Biochemist: The target is the RQC P-site tRNA stabilizing factor from the Terrabacteria group. Its sequence is: MRLDKFLKVSRIIKRRTIANQACDQGRVKINGRVAKAAAEVKAGDVLEIQFGDRVMRYQILQVVESPSKEQVSELYKVI

The binder is a nanobody, which starts as: ELQLVESGGGLVQAGGSLTVSCAASGDINWFFYVGWSRQAPGKERELVAEIFFVGALEYADTVKGRFTISRDNAKNTLYLQMNSLKPEDTAMYYCAASSHSRDFSDADHWGQGTQVTVSG

In silico complex, binder last:
């Protein structure tokens, strides 16, 4: 699944255009490497997102194309 | 906890200008977005303007070209410059911030509001 789509369906960044801009600004890393919005993600990947002076870290638990609202909490964990 | 305090509201003549401010007790750059909403009597709260953490700005169509959102990160203060004010702009103006939502109705933090009244 594309990184920007995963951010949208997981509700980490619910707008793909904002997720794309975050990637273009170098704010998003997959496994320690700056990633483009089109980069592929899989279960076990570690995402880092810079919000101002803070970095949030997420471990992808599973990738689901159309998760229900209830499934969103099962897609990742904050580490 | 983040506290948001609006100020600068008041009575203004139609065609006039007003700036409202929102002082934050913490770092507003941390949030996914910060912005302004308004609620006129008997109406639902509506989005006015927002700044996303990436720097993107969005405005309601009803205020585009008249209102300007900005922030001063050193002062942790959000601003809304309102020009060419109309009686329809009369509302309580709220500052809001969210760590996780694109929808202003899902904002985590809200101010108490500042009243803007435009007389014609």
């Amino acid at each position: 699944m594309r990184l920007d789509k995963f951010l949208k369906v997981s509700r980490i960044i619910k707008r793909r255009t904002i997720a794309n801009q975050a990637c273009d600004q170098g704010r998003v890393k997959i496994n320690g490497r700056v990633a483009k919005a089109a980069a592929e993600v899989k279960a076990g990947d570690v995402l880092e997102i810079q919000f101002g002076d803070r970095v949030m870290r997420y471990q992808i638990l599973q990738v689901v194309e159309s998760p229900s609202k209830e499934q969103v909490s099962e897609l990742y964990k904050v580490i | 906890e983040l506290q948001l305090v609006e100020s600068g509201g008041g009575l203004v003549q139609a065609g006039g200008s007003l700036t409202v401010s929102c002082a934050a007790s913490g770092d507003i750059n941390w949030f996914f977005y910060v912005g302004w909403s308004r609620q006129a009597p008997g109406k639902e709260r509506e989005l006015v303007a927002e700044i996303f953490f990436v720097g993107a700005l969005e405005y309601a169509d009803t205020v585009k070209g008249r209102f300007t959102i900005s922030r001063d990160n050193a002062k942790n203060t959000l601003y809304l410059q309102m020009n060419s004010l109309k009686p329809e702009d009369t509302a309580m103006y709220y500052c809001a911030a969210s760590s996780h939502s694109r929808d202003f109705s899902d904002a985590d933090h809200w101010g108490q509001g500042t009243q803007v009244t435009v007389s014609g």

Where does it sit?

Structural biologist: On a patch of helix, strand and loop that mixes hydrophobic and charged side chains. Every structure and binding effect here is computed rather than measured. Numbering runs sequentially along each chain, not by an antibody scheme.

Biochemist: The opening round swaps two binder residues, V54->S/E58->W. What happens?

Structural biologist: In CDR2, V54 rests against target I18, Q21, A22 and Q25, while E58 forms a salt bridge with target R15. The modelled interaction gets weaker, and no reliable pose emerges. Lost packing or lost charge pairing could be responsible.

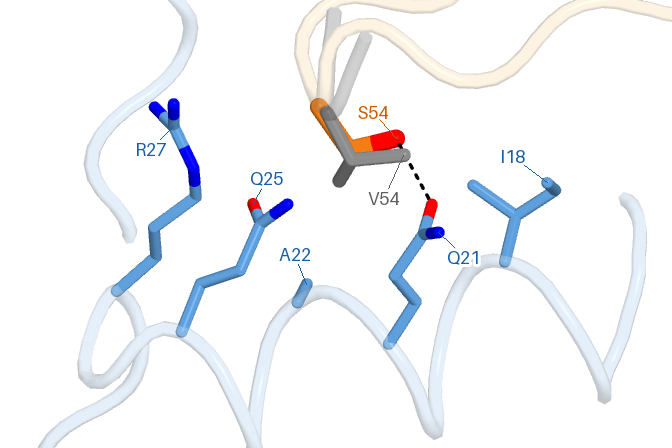
V54->S near target I18, Q21, A22 and Q25, with the old side chain gray, the new one orange and target residues blue. Each close-up shows one of several predicted models, with close polar atoms joined by dashes; the discussion ignores those that don't recur across predictions.

Biochemist: Back on the starting design, what about A56->N/E58->R?

Structural biologist: A56 in CDR2 grazes target I18 and Q21, and E58 pairs with target R15. The calculation strongly disfavors this variant and cannot place it confidently. Repulsion between the two arginines is a plausible contributor.

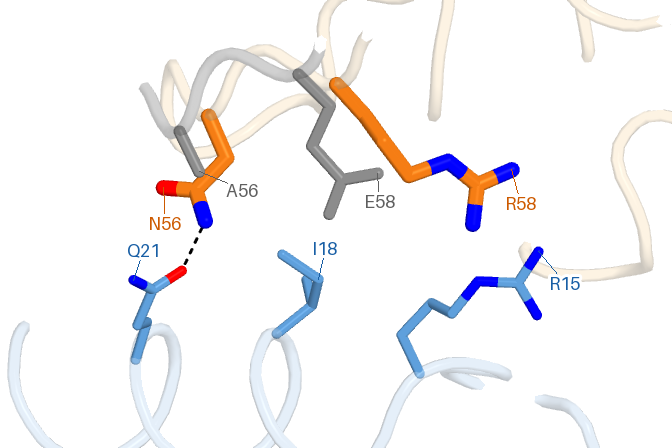
A56->N/E58->R near target R15, I18 and Q21.

Biochemist: And S101->D?

Structural biologist: S101, in CDR3, has no stable contact. The predicted effect is large and positive, making this the current lead. D101 packs against target K14 and makes two hydrogen bonds with it, one to the lysine's backbone. Binder N29, W30 and F53 gain hydrogen bonds to target G52, D53 and R27, respectively. A short acidic side chain probably suits this basic loop and steadies the whole interface.

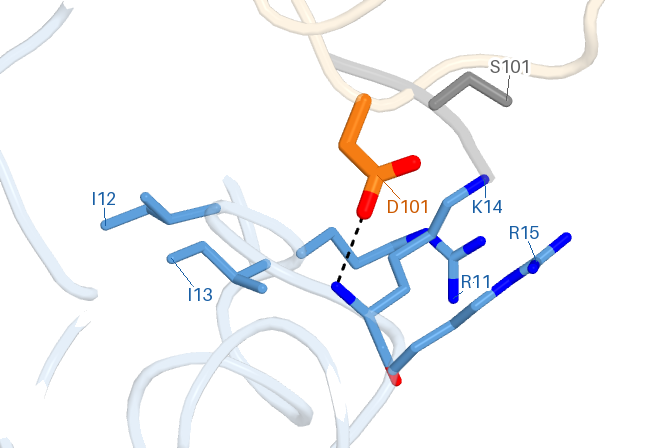
S101->D beside the target loop from R11 to R15.

Biochemist: With D101 in place, how does W30->S/A56->S/R102->G fare?

Structural biologist: W30 in CDR1 bonds to target D53 and leans on target R54. A56 skims the helix, and R102 in CDR3 brushes target K14. The variant underperforms in silico. S30 hydrogen-bonds to target F51 and R54, and S56 to target Q21, but target K14 loses a bond to binder D101 and its salt bridge with binder D103. Glycine may loosen CDR3, though no swap is isolated.

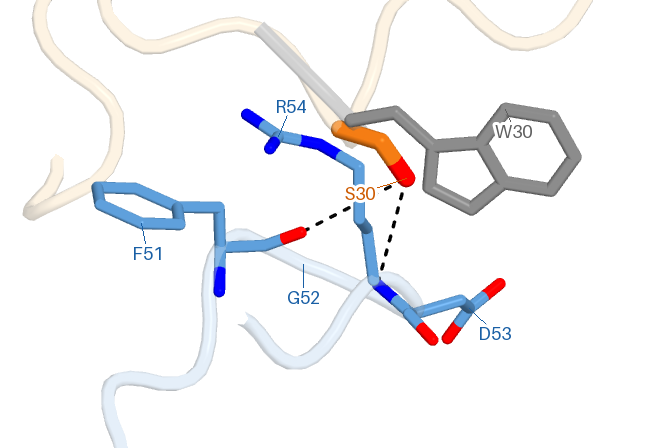
W30->S near target F51, G52, D53 and R54.

Biochemist: What about A56->S/D101->E?

Structural biologist: A56 lightly meets the helix, while D101 holds target K14. The modelled interaction gets much weaker. S56 bonds to target Q21 and E101 still reaches the lysine, but one hydrogen bond there disappears, as does binder D103's salt bridge. Glutamate retains the charge, so its extra length may be the problem.

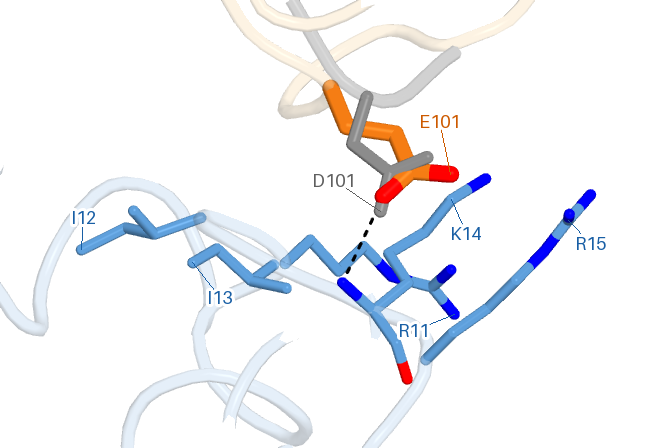
D101->E beside target I13, K14 and R15.

Biochemist: How about W30->Y alone?

Structural biologist: W30 touches target D53 and R54. The prediction is essentially unchanged, so tryptophan stays. Y30 still packs against target R54 and adds a backbone hydrogen bond, while binder N29 shifts its bonding from target G52 to D53. The exchanges seem to balance.

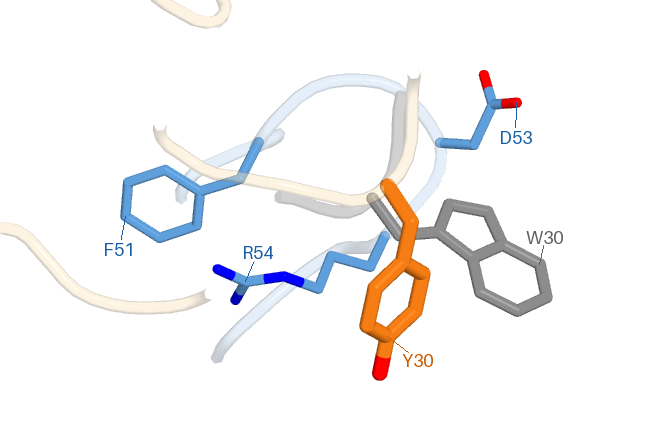
W30->Y near target F51, D53 and R54.

Biochemist: And N29->S/W30->S/D101->A?

Structural biologist: N29 pairs backbones with target G52, W30 meets target D53 and R54, and D101 engages target K14. By the model, this variant is far less likely to bind. S30 bonds to target D53, but S29 loses steady contact and A101 only skims target R11 to I13. The missing aspartate is my main suspect.

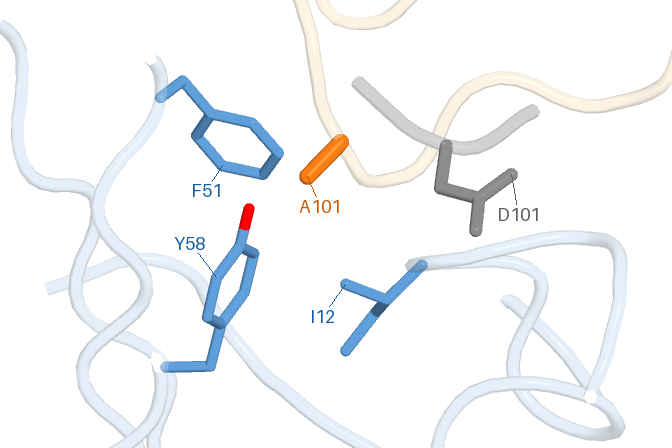
D101->A near target I12, F51 and Y58, with the old binder laid onto the new pose.

Biochemist: At the same positions, what does N29->F/W30->R/D101->N do?

Structural biologist: The old residues again hold the target's G52 to R54 stretch and K14. The predicted effect is strongly negative, with no dependable pose. Asparagine has aspartate's size without its charge, which may matter, but the CDR1 swaps could contribute too.

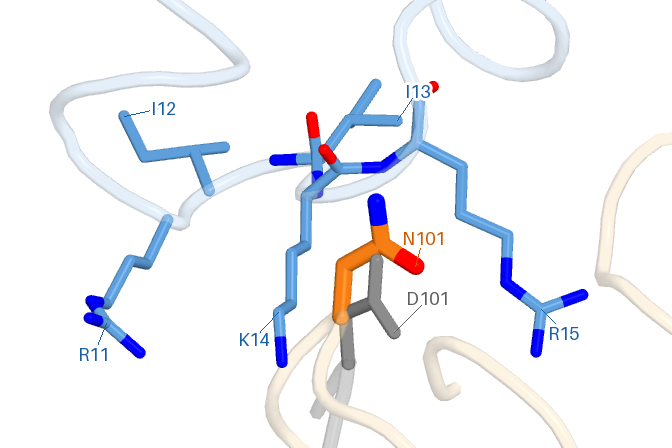
D101->N beside target residues R11 to R15.

Biochemist: What comes of F32->W/F53->E?

Structural biologist: F32 in CDR1 lies against target I13 and F51, and F53 in CDR2 against target A22, R27, I49 and F51. The pair is heavily disfavored by the calculation, and its placement is uncertain. Burying a carboxylate in that largely hydrophobic patch is probably costly, and tryptophan may crowd it.

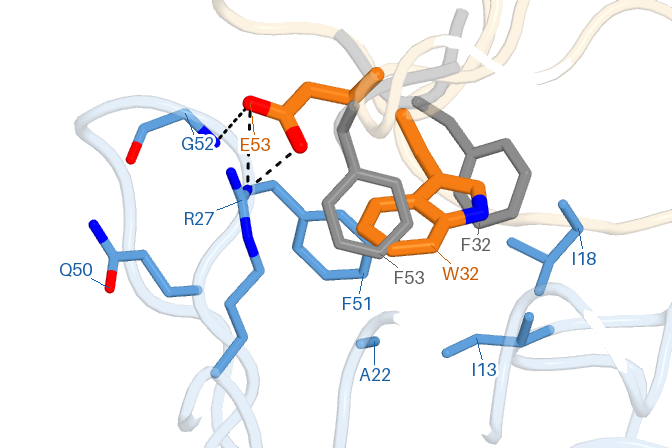
F32->W/F53->E near target I13, A22, R27 and F51.

Biochemist: And V34->M/S99->L?

Structural biologist: Neither V34 in CDR1 nor S99 in CDR3 consistently touches the target. The variant outperforms in silico and becomes the current lead. M34 makes no steady contact, but L99 packs against target R54 and bonds to it through the backbone. CDR1 trades some hydrogen bonds for others. Leucine plausibly suits the arginine's aliphatic stem, although methionine could help indirectly.

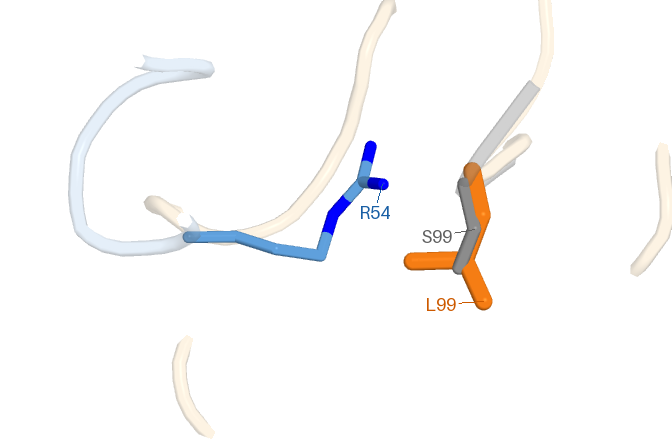
S99->L beside target R54.

Biochemist: From that lead, what about W30->S/A56->S/S98->I?

Structural biologist: W30 rests on target R54, A56 grazes the helix, and S98 in CDR3 has no regular target partner. The modelled interaction gets far weaker. S30 and S56 bond to target R54 and Q21, and I98 stays out of contact. However, binder L99 lets go of target R54, and binder D101 loses a bond. Isoleucine may distort CDR3.

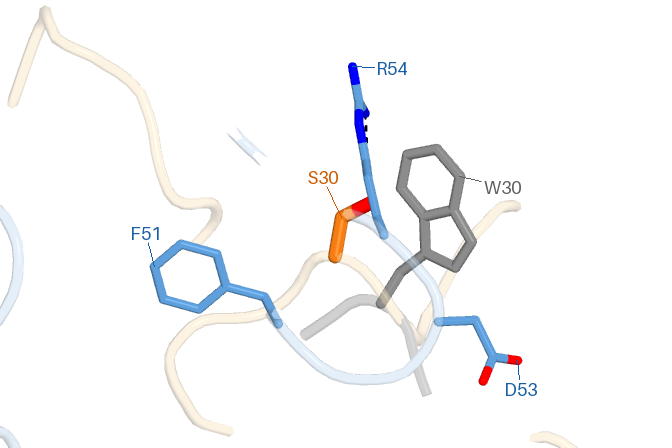
W30->S with target F51, D53 and R54.

Biochemist: How does N29->S/V54->T compare?

Structural biologist: N29 touches target G52 and bonds twice to target D53, while V54 sits on the helix. The predicted effect is neutral, and the lead stands. S29 nearly loses contact, whereas T54 adds a hydrogen bond to target Q21. Threonine offers valine's branched shape plus a hydroxyl, so gains may offset losses.

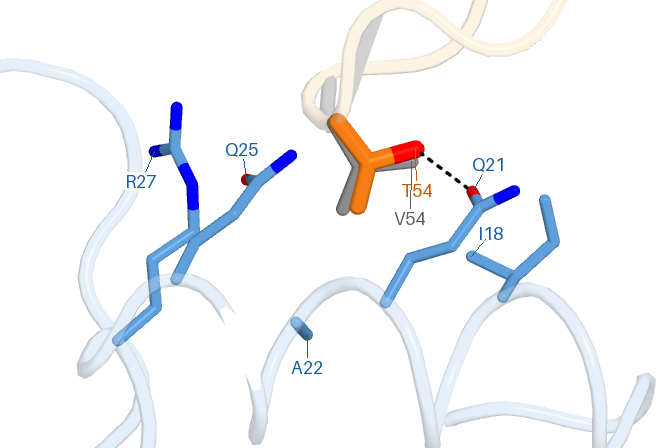
V54->T near target I18, Q21, A22 and Q25.

Biochemist: And just W30->S/A56->S?

Structural biologist: W30 packs and bonds with target R54, and A56 brushes target I18 and Q21. The calculation sees little difference, so neither swap is kept. S30 preserves the backbone bond, and S56 bonds to target Q21. This points to S98->I as the cause of the large loss when it accompanies these two.

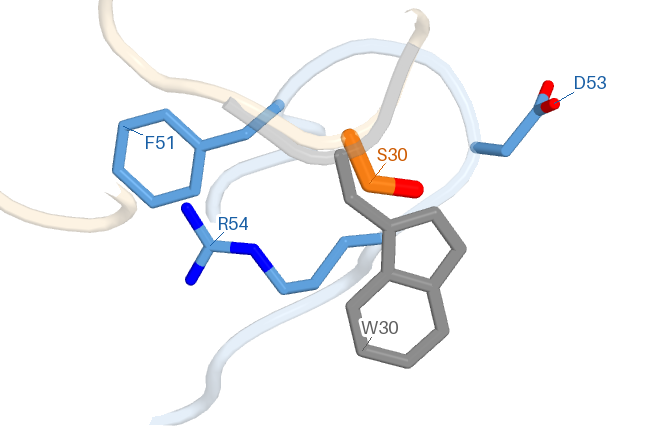
W30->S beside target F51, D53 and R54.

Biochemist: What does a round with W30->R/E50->G/V54->T give?

Structural biologist: W30 contacts target R54, E50 in CDR2 forms a salt bridge with target R15, and V54 covers the helix. The combination is favored by the calculation and becomes the current lead. R30 keeps the backbone bond, G50 gives up the bridge, T54 bonds to target Q21, and binder F53 gains packing against target I13. Binder E58 still pairs with target R15, perhaps making a second acid dispensable. No single swap can take the credit.

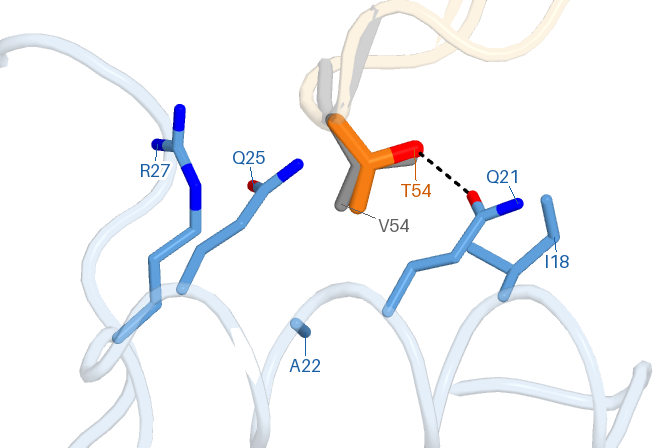
V54->T with target Q21, A22, Q25 and R27.

Biochemist: Carrying those three forward, what about F52->D?

Structural biologist: F52 in CDR2 presses against target R15 and I18. The variant is much less likely to bind, by the model, and finds no convincing pose. Even beside an arginine, an acid apparently cannot replace the ring's broad nonpolar surface.

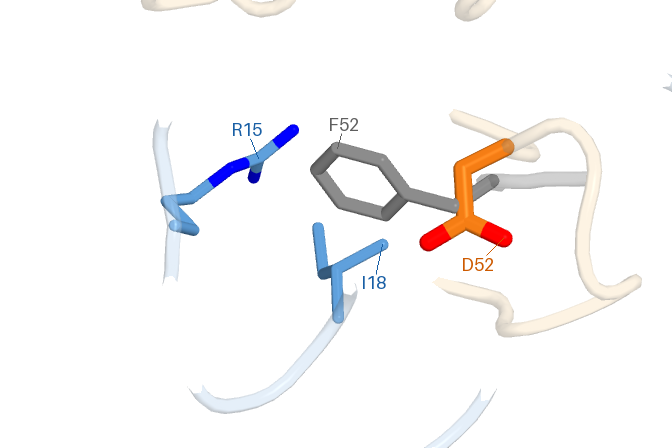
F52->D near target R15 and I18.

Biochemist: And F53->V?

Structural biologist: F53 nestles among target I13, A22, R27 and F51. The swap underperforms badly in silico. V53 reaches only target R27, and binder N29, R30 and L99 each lose a hydrogen bond. Valine is hydrophobic but seems too small to span this patch.

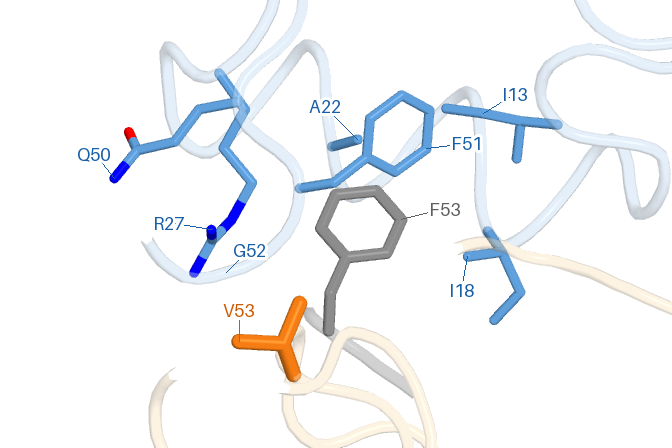
F53->V among target I13, A22, R27 and F51.

Biochemist: What happens with N29->S/T54->V/D101->S?

Structural biologist: The old residues hydrogen-bond to target D53, Q21 and K14, respectively. The predicted effect is sharply negative. S29 retains only glancing contact, V54 packs along the helix without that bond, and S101 moves to target I12. Given the earlier single swap at 101, losing aspartate probably explains much of this.

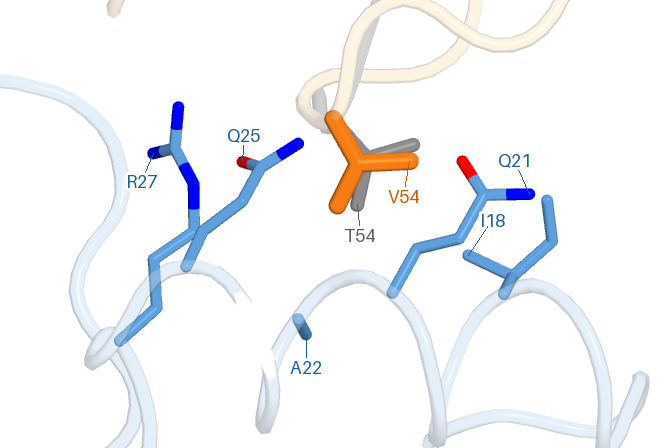
T54->V near target I18, Q21, A22 and Q25.

Biochemist: How about N29->S/R30->S/A56->S?

Structural biologist: N29 holds target G52 and D53, R30 bonds to target R54, and A56 skims the helix. The modelled interaction gets weaker. The serines bond to target D53, R54 and Q21, but position 29 loses its packing and backbone pairing. Each serine also appears in a neutral variant, so the contacts don't fully explain the drop.

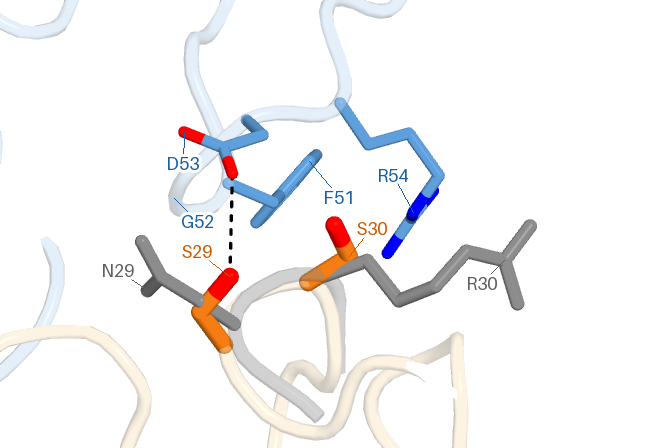
N29->S/R30->S near target G52, D53 and R54.

Biochemist: And R102->L?

Structural biologist: R102 only brushes target K14. The prediction hardly moves, and the lead is retained. L102 makes equally faint contact, suggesting that this position needs no positive charge.

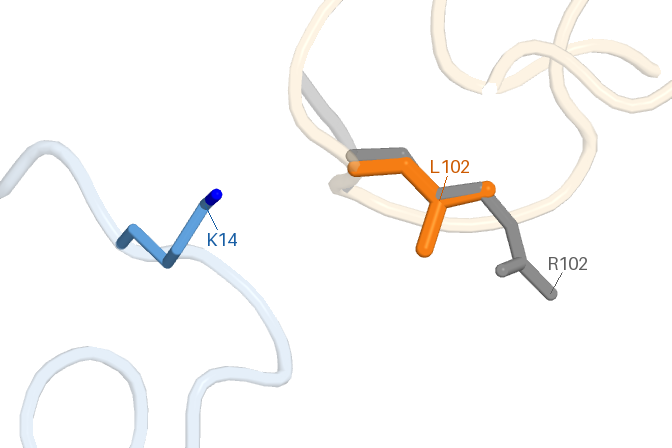
R102->L beside target K14.

Biochemist: Which design ranks best overall?

Structural biologist: The one carrying W30->R/V34->M/E50->G/V54->T/S99->L/S101->D. Its modelled interaction is far stronger than the starting design's, and its interface is confidently predicted. Its sequence is: ELQLVESGGGLVQAGGSLTVSCAASGDINRFFYMGWSRQAPGKERELVAGIFFTGALEYADTVKGRFTISRDNAKNTLYLQMNSLKPEDTAMYYCAASLHDRDFSDADHWGQGTQVTVSG

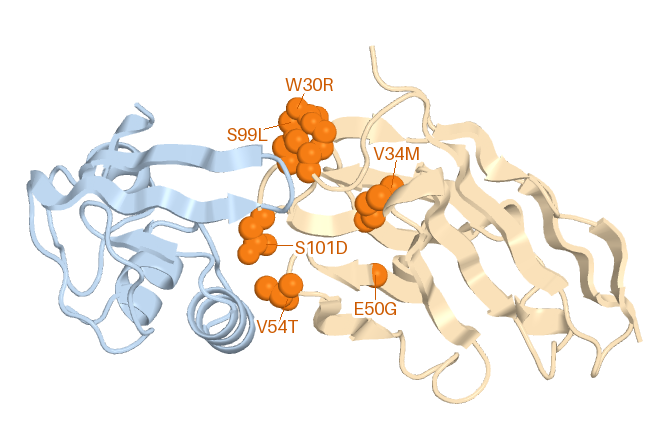
The whole final complex, with the target pale blue, the binder pale orange and side chains that differ from the start as orange spheres.

Biochemist: So what does this target want from a binder?

Structural biologist: The predictions favor an aromatic center flanked by acids. Binder F32, F52 and F53 cover the patch formed by target I13, I18, A22 and F51. Aspartate at binder position 101, the clearest single gain, engages target K14, while binder D103 and E58 form salt bridges with target K14 and R15.

Around the edges, they favor a small branched residue, threonine or valine, at binder position 54 against the helix, and binder N29 and L99 against target D53 and R54. Binder position 30 accepts varied side chains, probably because it can bond through its backbone.

The calculations argue against acidic or small replacements for the central phenylalanines, lengthening or neutralizing binder D101, and isoleucine at binder position 98. Replacing binder E58 or putting glycine at 102 also looks risky, though that evidence comes only from combined swaps.